Interviewer: The target is an MBL fold metallo-hydrolase from an unclassified Brachybacterium, possibly one domain of it: AVLSREGNVPDGVTCSPFEHHPLSDGHRFTIGPFSIETRAVLHPVEAYGFRITAGDAVLAYSGDTDECEALDDLARGADLFLCEAGYIEGRDDRFTGVHLTGRRAGEAAARAGVGHLALTHIPAWTDPAIPLAEAQEVHSGPITMVRPADILEVTV

The starting minibinder is: HPTRAERLLERLERRLREAGFEMSPAQRAYLLIELEVAENAGEDAVVELIRFVIRSPNTLNTARIGLGNEPDEGFTFEYDPVTKILRVTASANQ

Predicted complex (target, then binder):
Amino acid sequence: AVLSREGNVPDGVTCSPFEHHPLSDGHRFTIGPFSIETRAVLHPVEAYGFRITAGDAVLAYSGDTDECEALDDLARGADLFLCEAGYIEGRDDRFTGVHLTGRRAGEAAARAGVGHLALTHIPAWTDPAIPLAEAQEVHSGPITMVRPADILEVTV
Amino acid sequence: HPTRAERLLERLERRLREAGFEMSPAQRAYLLIELEVAENAGEDAVVELIRFVIRSPNTLNTARIGLGNEPDEGFTFEYDPVTKILRVTASANQ
Repeated sequence: AVLSREGNVPDGVTCSPFEHHPLSDGHRFTIGPFSIETRAVLHPVEAYGFRITAGDAVLAYSGDTDECEALDDLARGADLFLCEAGYIEGRDDRFTGVHLTGRRAGEAAARAGVGHLALTHIPAWTDPAIPLAEAQEVHSGPITMVRPADILEVTV
Repeated sequence: HPTRAERLLERLERRLREAGFEMSPAQRAYLLIELEVAENAGEDAVVELIRFVIRSPNTLNTARIGLGNEPDEGFTFEYDPVTKILRVTASANQ
């Protein structure tokens, strides 16, 4: 497995583009300034979420998942929670163990007490306003619908 | 009586095999669910899902996700220890 994205910022610390780490539930490792924990999440194929710490900042990334204990653990107290919301309430939510709806992503964010919820991995055929509205019904903190090239900053 | 989603899955599986990609049983089960979801969303969703999988079959293999290797799935993370700002940038591709 590979966990990397090359960032070419002249004055910044970059993640190495390829460092081979076997992904498993509870695996911990370091890449540059980032301390990373992986957790197996709930999906029909093997999938992982990540809790990433740099300095005092905590970022959580859901991976492809439905509601699960590992997701709640990853998100707990995160400053930024990048969470998928691939399903729509009333249409897709009968399929369990696959993806979150915007509502369930918002509920996970609320349970975890995150600082900022950022919804991602919205299918191209889905109006992003729908999962955004679903999350807004249950999460009162800041919510962003991530768009291509968006920049999100975390300060603690 | 195979459903439409099951017929689409058989055709898609055959197409992927011809291109050198063999789906595991778990990947087949997942894609079947996603085809049913797409049918409920409408014909445009079915067409786009099929196109997406054919162009990027590794989307079915989430155990090998590198952060940001695919155009519209990636994020770049940067941390400046002087300013203590963690910056997250979403991929510019769709």

Every structure and binding effect here is a computational prediction, not a measurement.

Would you expect Glu78→Asp + Leu86→Ala in the binder to destabilise the complex?

Designer: No, it is likely stabilised, and this mutant becomes the incumbent. Binder position 86, on the third strand, gives up side-chain contacts with target Phe34 and Ala57 but keeps its backbone hydrogen bond to Val154. Position 78 only grazes Phe34 either way. Binder Ile65 and Leu67 now reach target Ile52, so the smaller alanine may let the strands settle, though neither change is isolated.

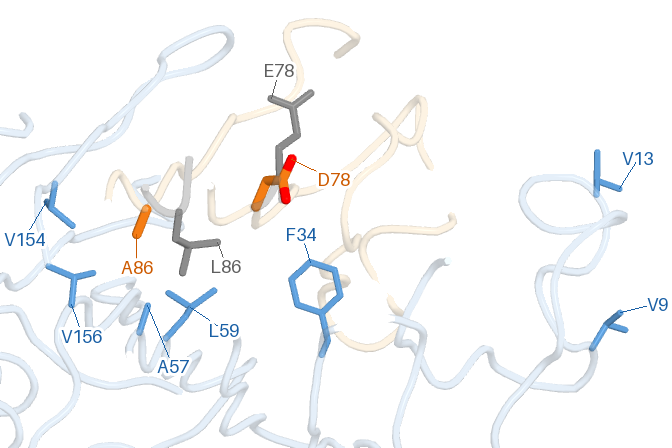
Leu86→Ala and Glu78→Asp near target Phe34, Ala57 and Val154, with old side chains gray, new ones orange and target residues blue. These views use one predicted model apiece and draw its polar contacts as dashes; the discussion ignores those that don't recur across predictions.

Interviewer: Does Ala26→Val + Ile65→Val hold onto the target as well?

Designer: No, its predicted hold is far weaker. Binder position 26, in the second helix, still touches target Val45. But Ile65, on the first strand, paired with target Leu3 and nestled against Phe50, Ile52 and Tyr61. The binder moves, and valine has none of those contacts.

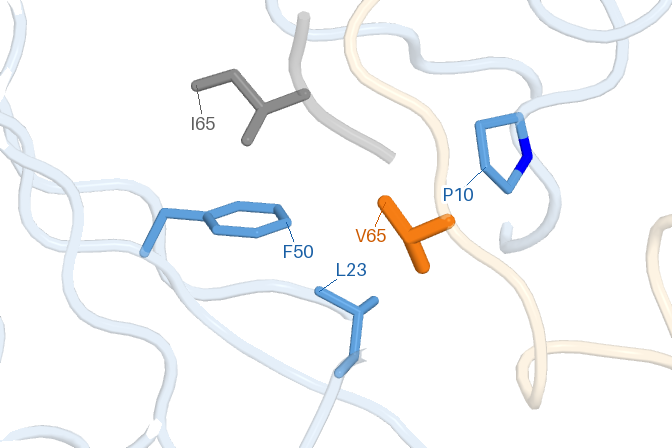
Ile65→Val near target Pro10, Leu23 and Phe50, with the old binder overlaid on the new pose.

Interviewer: Judge Ile65→Val + Ser91→Asp + Ala92→Ser: does binding drop?

Designer: Yes, predicted binding drops sharply. Binder Val65 keeps the pairing with target Leu3 but misses Ile52. Near the binder's tail, position 91 keeps its backbone bond to target Ala149, and 92 stays peripheral. Valine at 65 is a shared suspect, but these small contact differences hardly explain such a fall.

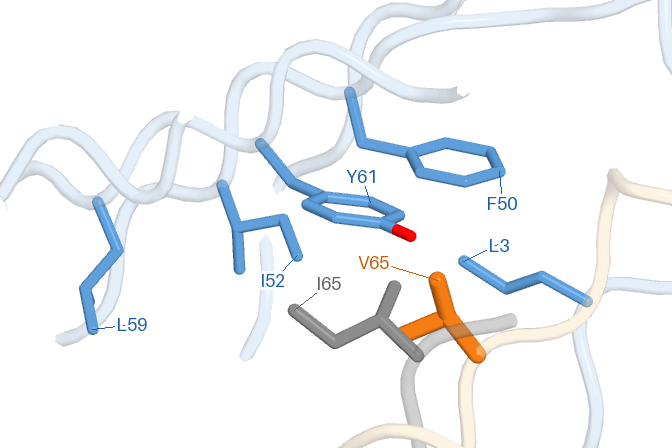
Ile65→Val among target Leu3, Phe50, Ile52 and Tyr61.

Interviewer: Is Phe77→Met + Ala90→Gly tighter or looser than the incumbent?

Designer: Much looser, as modelled. On the binder's second strand, methionine retains the phenylalanine's contacts with target Phe34, Ile52 and Leu59. Position 90, on the third strand, loses its backbone bonds to target Ala149 and Asp150 as the binder repositions. Glycine's flexibility may loosen that pairing.

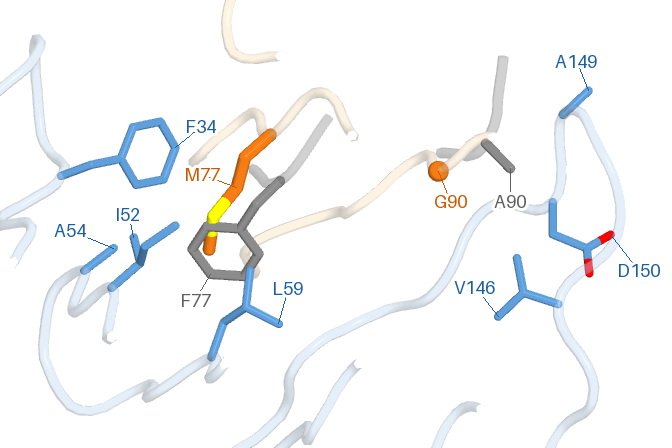
Phe77→Met and Ala90→Gly with target Phe34, Ile52, Leu59, Ala149 and Asp150.

Interviewer: Would Ala26→Pro + Ile65→Gln destabilise the complex?

Designer: No, stability likely stays about the same, and the incumbent remains. Binder Pro26 still touches target Val45. Gln65 loses the Leu3 pairing and close hydrophobic contacts, but in the altered pose binder Thr62 gains hydrogen bonds to the backbone of target Val45 and Glu46. These may compensate, so isoleucine is apparently not indispensable.

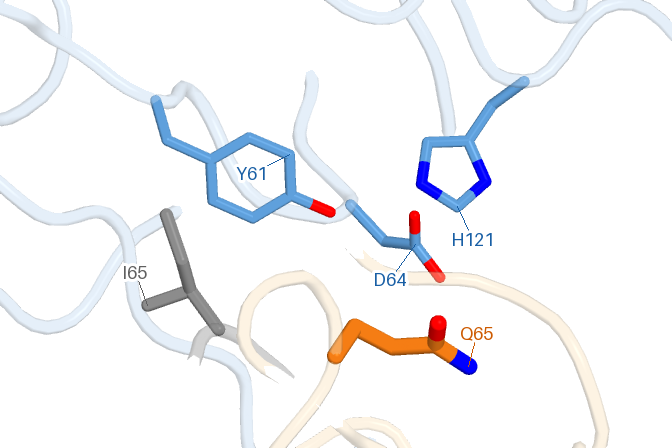
Ile65→Gln near target Tyr61, Asp64 and His121, with the old binder overlaid on the new pose.

Interviewer: Does Glu34→Phe + Ala41→Thr hold on as well?

Designer: No, it is predicted to hold far less well, with no reliable placement. In the incumbent's second helix, Glu34 hydrogen-bonds to target Tyr87 and Ala41 rests against Arg91. Phenylalanine cannot make that bond, and branched threonine suits helices less well; either could matter.

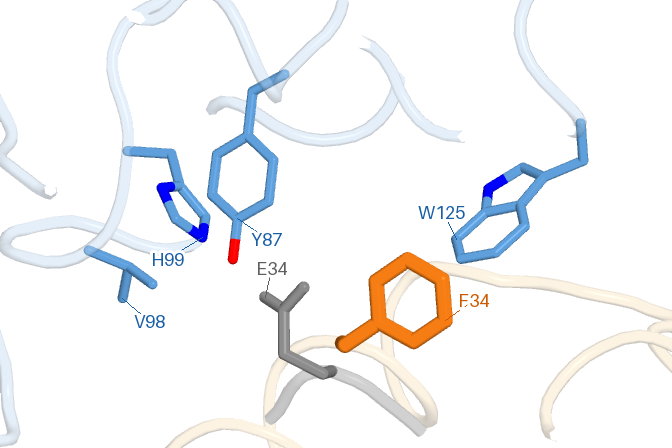
Glu34→Phe near target Tyr87, Val98, His99 and Trp125, with the mutant overlaid on the earlier pose.

Interviewer: With Gly68→Met + Ala90→Tyr, does binding drop?

Designer: Yes, steeply in the prediction. Binder loop position 68 goes from brushing target Phe34 to no stable contact. Tyr90 keeps alanine's backbone bonds and adds contacts with target Val146, Arg147 and Pro148. However, the binder shifts and its Ile65 separates from target Leu3, which may outweigh the local gain.

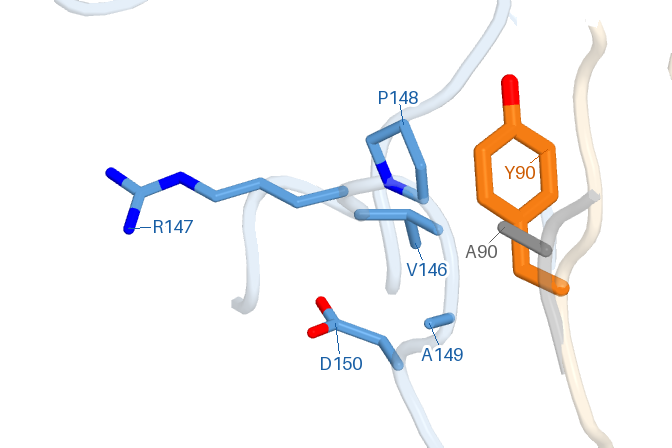
Ala90→Tyr beside target residues Val146 through Asp150.

Interviewer: Is Glu22→Ser + Ala90→Arg tighter or looser?

Designer: Far looser, by prediction. Binder loop position 22 loses only a faint contact with target Asn8. Arg90 acts like the tyrosine, keeping the backbone bonds and reaching target Val146 through Pro148, while the Leu3 pairing again breaks. Bulk here may displace the binder, though both mutants carry a second change.

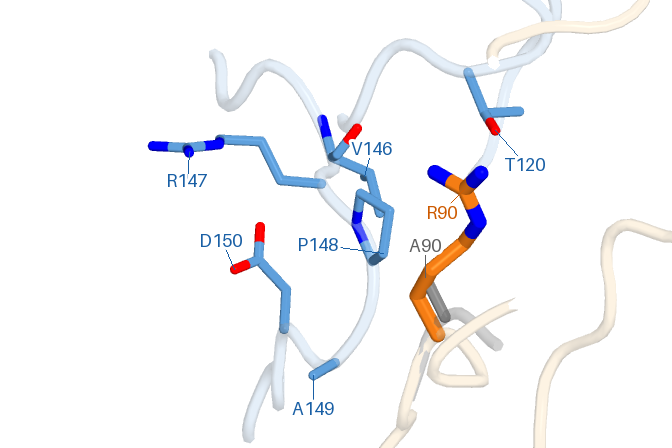
Ala90→Arg near target Thr120 and Val146 through Asp150.

Interviewer: Would you expect Leu60→Phe + Val88→Arg to destabilise the complex?

Designer: Yes, it is likely destabilised severely. Binder loop position 60 loses a glancing contact with target Val45. Val88, on the third strand, lay against target Leu80 and paired with Leu152; arginine loses both and meets Ile31 in a different pose. A long, charged side chain probably fits that hydrophobic site poorly.

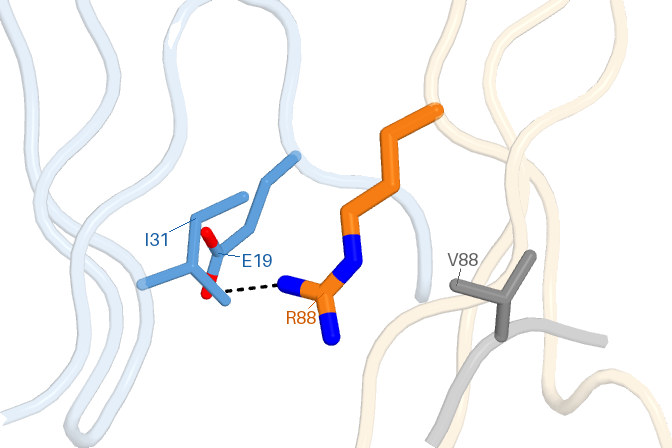
Val88→Arg near target Glu19 and Ile31, with the old binder overlaid on the new pose.

Interviewer: Does Tyr30→His + Val37→Tyr + Phe75→Ser keep its hold?

Designer: No, the predicted hold is much weaker, and no convincing arrangement emerges. In the incumbent's second helix, Tyr30 lies along target His43 to Val45 and hydrogen-bonds to His99, while Val37 sits against Tyr87, Asp92 and Phe95. On its second strand, Phe75 covers target Tyr61, Leu82 and Thr120. Shrinking two rings while enlarging the valine may spoil the fit at several sites.

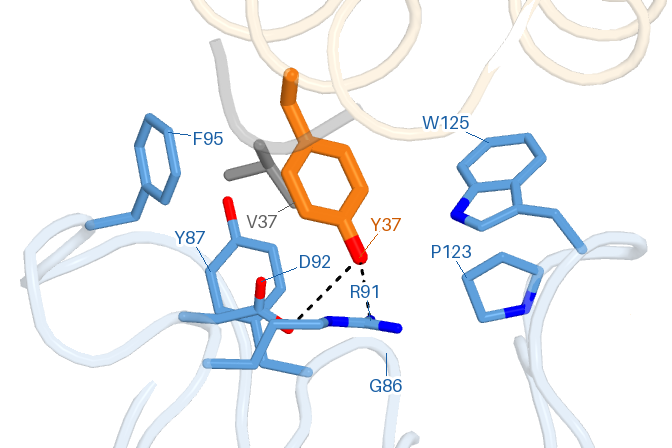
Val37→Tyr near target Tyr87, Arg91, Asp92 and Phe95.

Interviewer: Judge Glu34→Ile + Leu49→Gln + Ala86→His: does binding drop?

Designer: Yes, computed binding plunges, and the binder's position is uncertain. Isoleucine cannot replace Glu34's bond to target Tyr87. Glutamine puts a polar group where Leu49, in the binder's third helix, met target Trp125. Histidine adds bulk where the binder pairs with target Val154. Any of these could contribute.

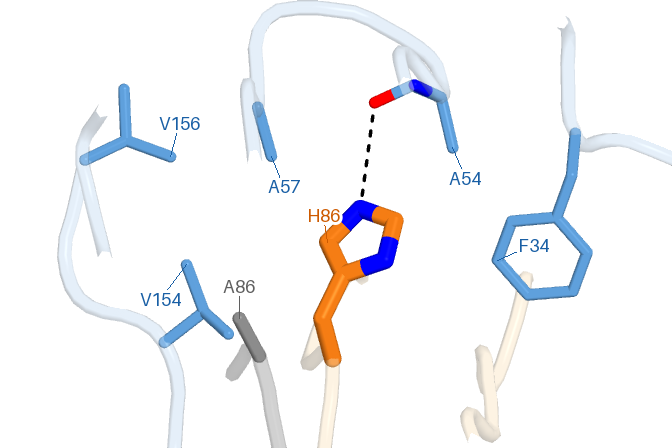
Ala86→His near target Phe34, Ala54, Ala57 and Val154.

Interviewer: Is Asn40→Asp + Pro71→Glu + Phe75→Tyr tighter or looser?

Designer: Tighter, as predicted, so it becomes the incumbent. Binder Asn40, in the second helix, only skimmed target Arg94; aspartate forms a salt bridge with it. Tyr75 keeps a ring against target Leu82, trades Tyr61 for Val146 and hydrogen-bonds to Thr120. Binder loop position 71 loses a marginal contact with target Val2. The two new polar interactions plausibly help, but the credit cannot be divided.

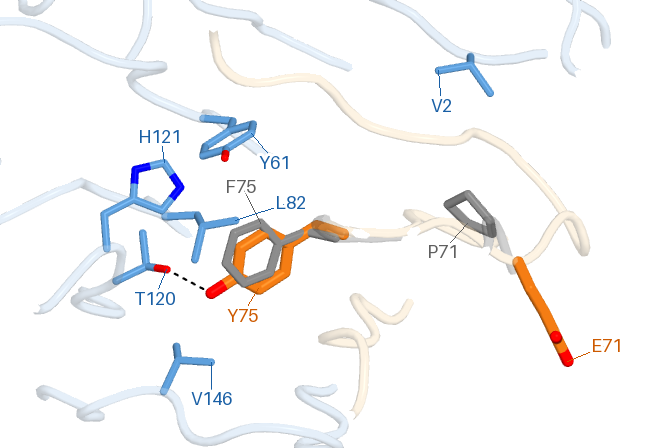
Phe75→Tyr and Pro71→Glu with target Val2, Leu82, Thr120 and Val146.

Interviewer: Would Glu36→Asp + Arg64→Lys destabilise the complex?

Designer: Yes, likely by a wide margin, although both charges are preserved. Binder helix position 36 still touches target Phe95. In the loop before the first strand, Lys64 leaves target Val2 and Ser4 for a salt bridge with Glu6, and binder Ala63 loses its backbone hydrogen bond to target Asp64. The new bridge apparently cannot repay the loop's lost contacts.

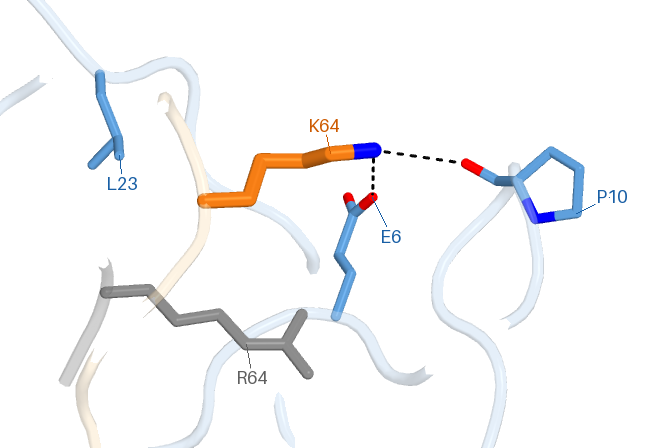
Arg64→Lys near target Glu6, Pro10 and Leu23, with the old binder overlaid on the new pose.

Interviewer: Does Leu67→Thr + Tyr75→Ser + Tyr79→Met hold on as well?

Designer: No, its modelled grip is far weaker, and the binder moves. All three are strand positions. Thr67 loses leucine's pairing with target Ala1 and its contacts with Leu3, Ile31, Phe34, Ile36 and Ile52. Ser75 merely grazes target Thr120 and His121, and Met79 abandons Pro33, Phe34, Ala54 and Gly55. Much hydrophobic burial probably disappears at once.

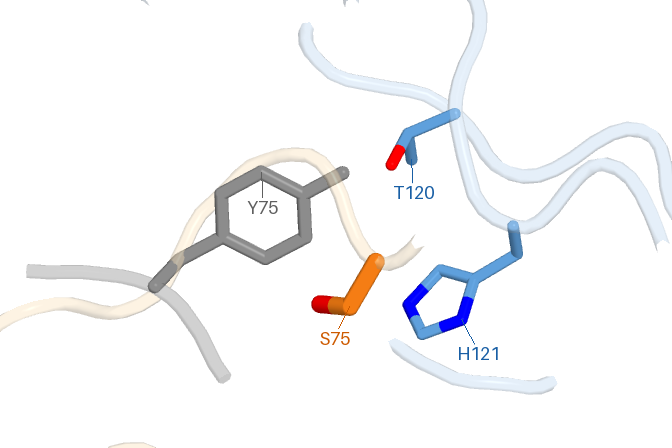
Tyr75→Ser near target Thr120 and His121, with the old binder overlaid on the new pose.

Interviewer: With Tyr30→Ile + Arg64→Asp + Tyr79→Leu, does binding drop?

Designer: Yes, predicted binding falls heavily, and the pose changes. Binder Ile30 keeps target His43 to Val45 but loses Val98 and the bond to His99. The binder's new Asp64 lies near the target's own Asp64, probably repelling it. Binder Leu79 touches target Phe34 and Ile52 but loses Pro33, Ala54 and Gly55.

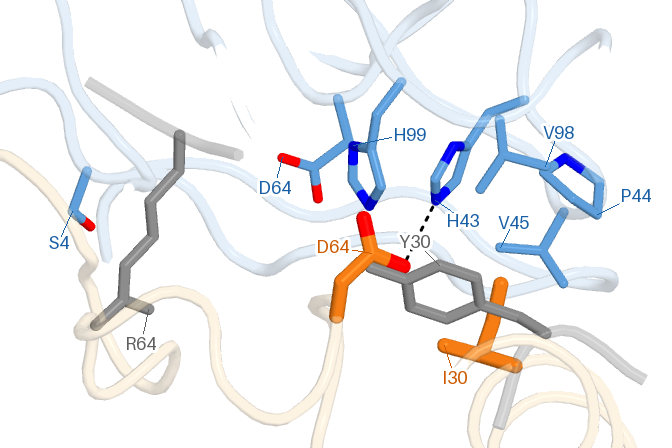
Tyr30→Ile and Arg64→Asp with target Ser4, His43, Asp64 and His99.

Interviewer: Which design is best overall?

Designer: The incumbent, carrying Asn40→Asp + Pro71→Glu + Phe75→Tyr + Glu78→Asp + Leu86→Ala. It is predicted to bind better than the start, with a confidently modelled interface.

Its sequence is: HPTRAERLLERLERRLREAGFEMSPAQRAYLLIELEVAEDAGEDAVVELIRFVIRSPNTLNTARIGLGNEEDEGYTFDYDPVTKIARVTASANQ

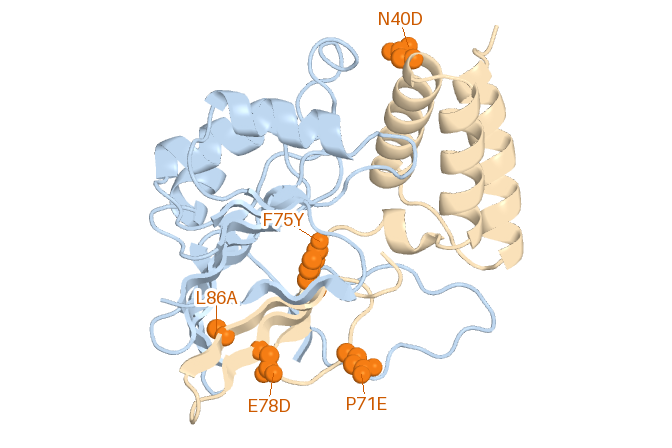
The whole final complex, with the target pale blue, the binder pale orange and side chains differing from the start as orange spheres.

Interviewer: What does this target want from a binder?

Designer: The predictions favor strands that pair with target Ala1 and Leu3 on one side and Ala149 through Val154 on the other. Hydrophobic binder residues fill the space between: Ile65, Leu67, Phe77, Tyr79 and Val88, with Tyr75 also bonding to target Thr120. Alanine suits binder positions 86 and 90, and arginine suits 64.

On the helices, they favor Tyr30 reaching target His99, Glu34 bonding to Tyr87, compact Val37 against Phe95, Asp40 facing Arg94, and Leu49 against Trp125.

They argue against shrinking the buried side chains, glycine or bulk at binder position 90, arginine at 88, and negative charge near target Asp64. Since every mutant combines changes, each single-position preference remains an inference.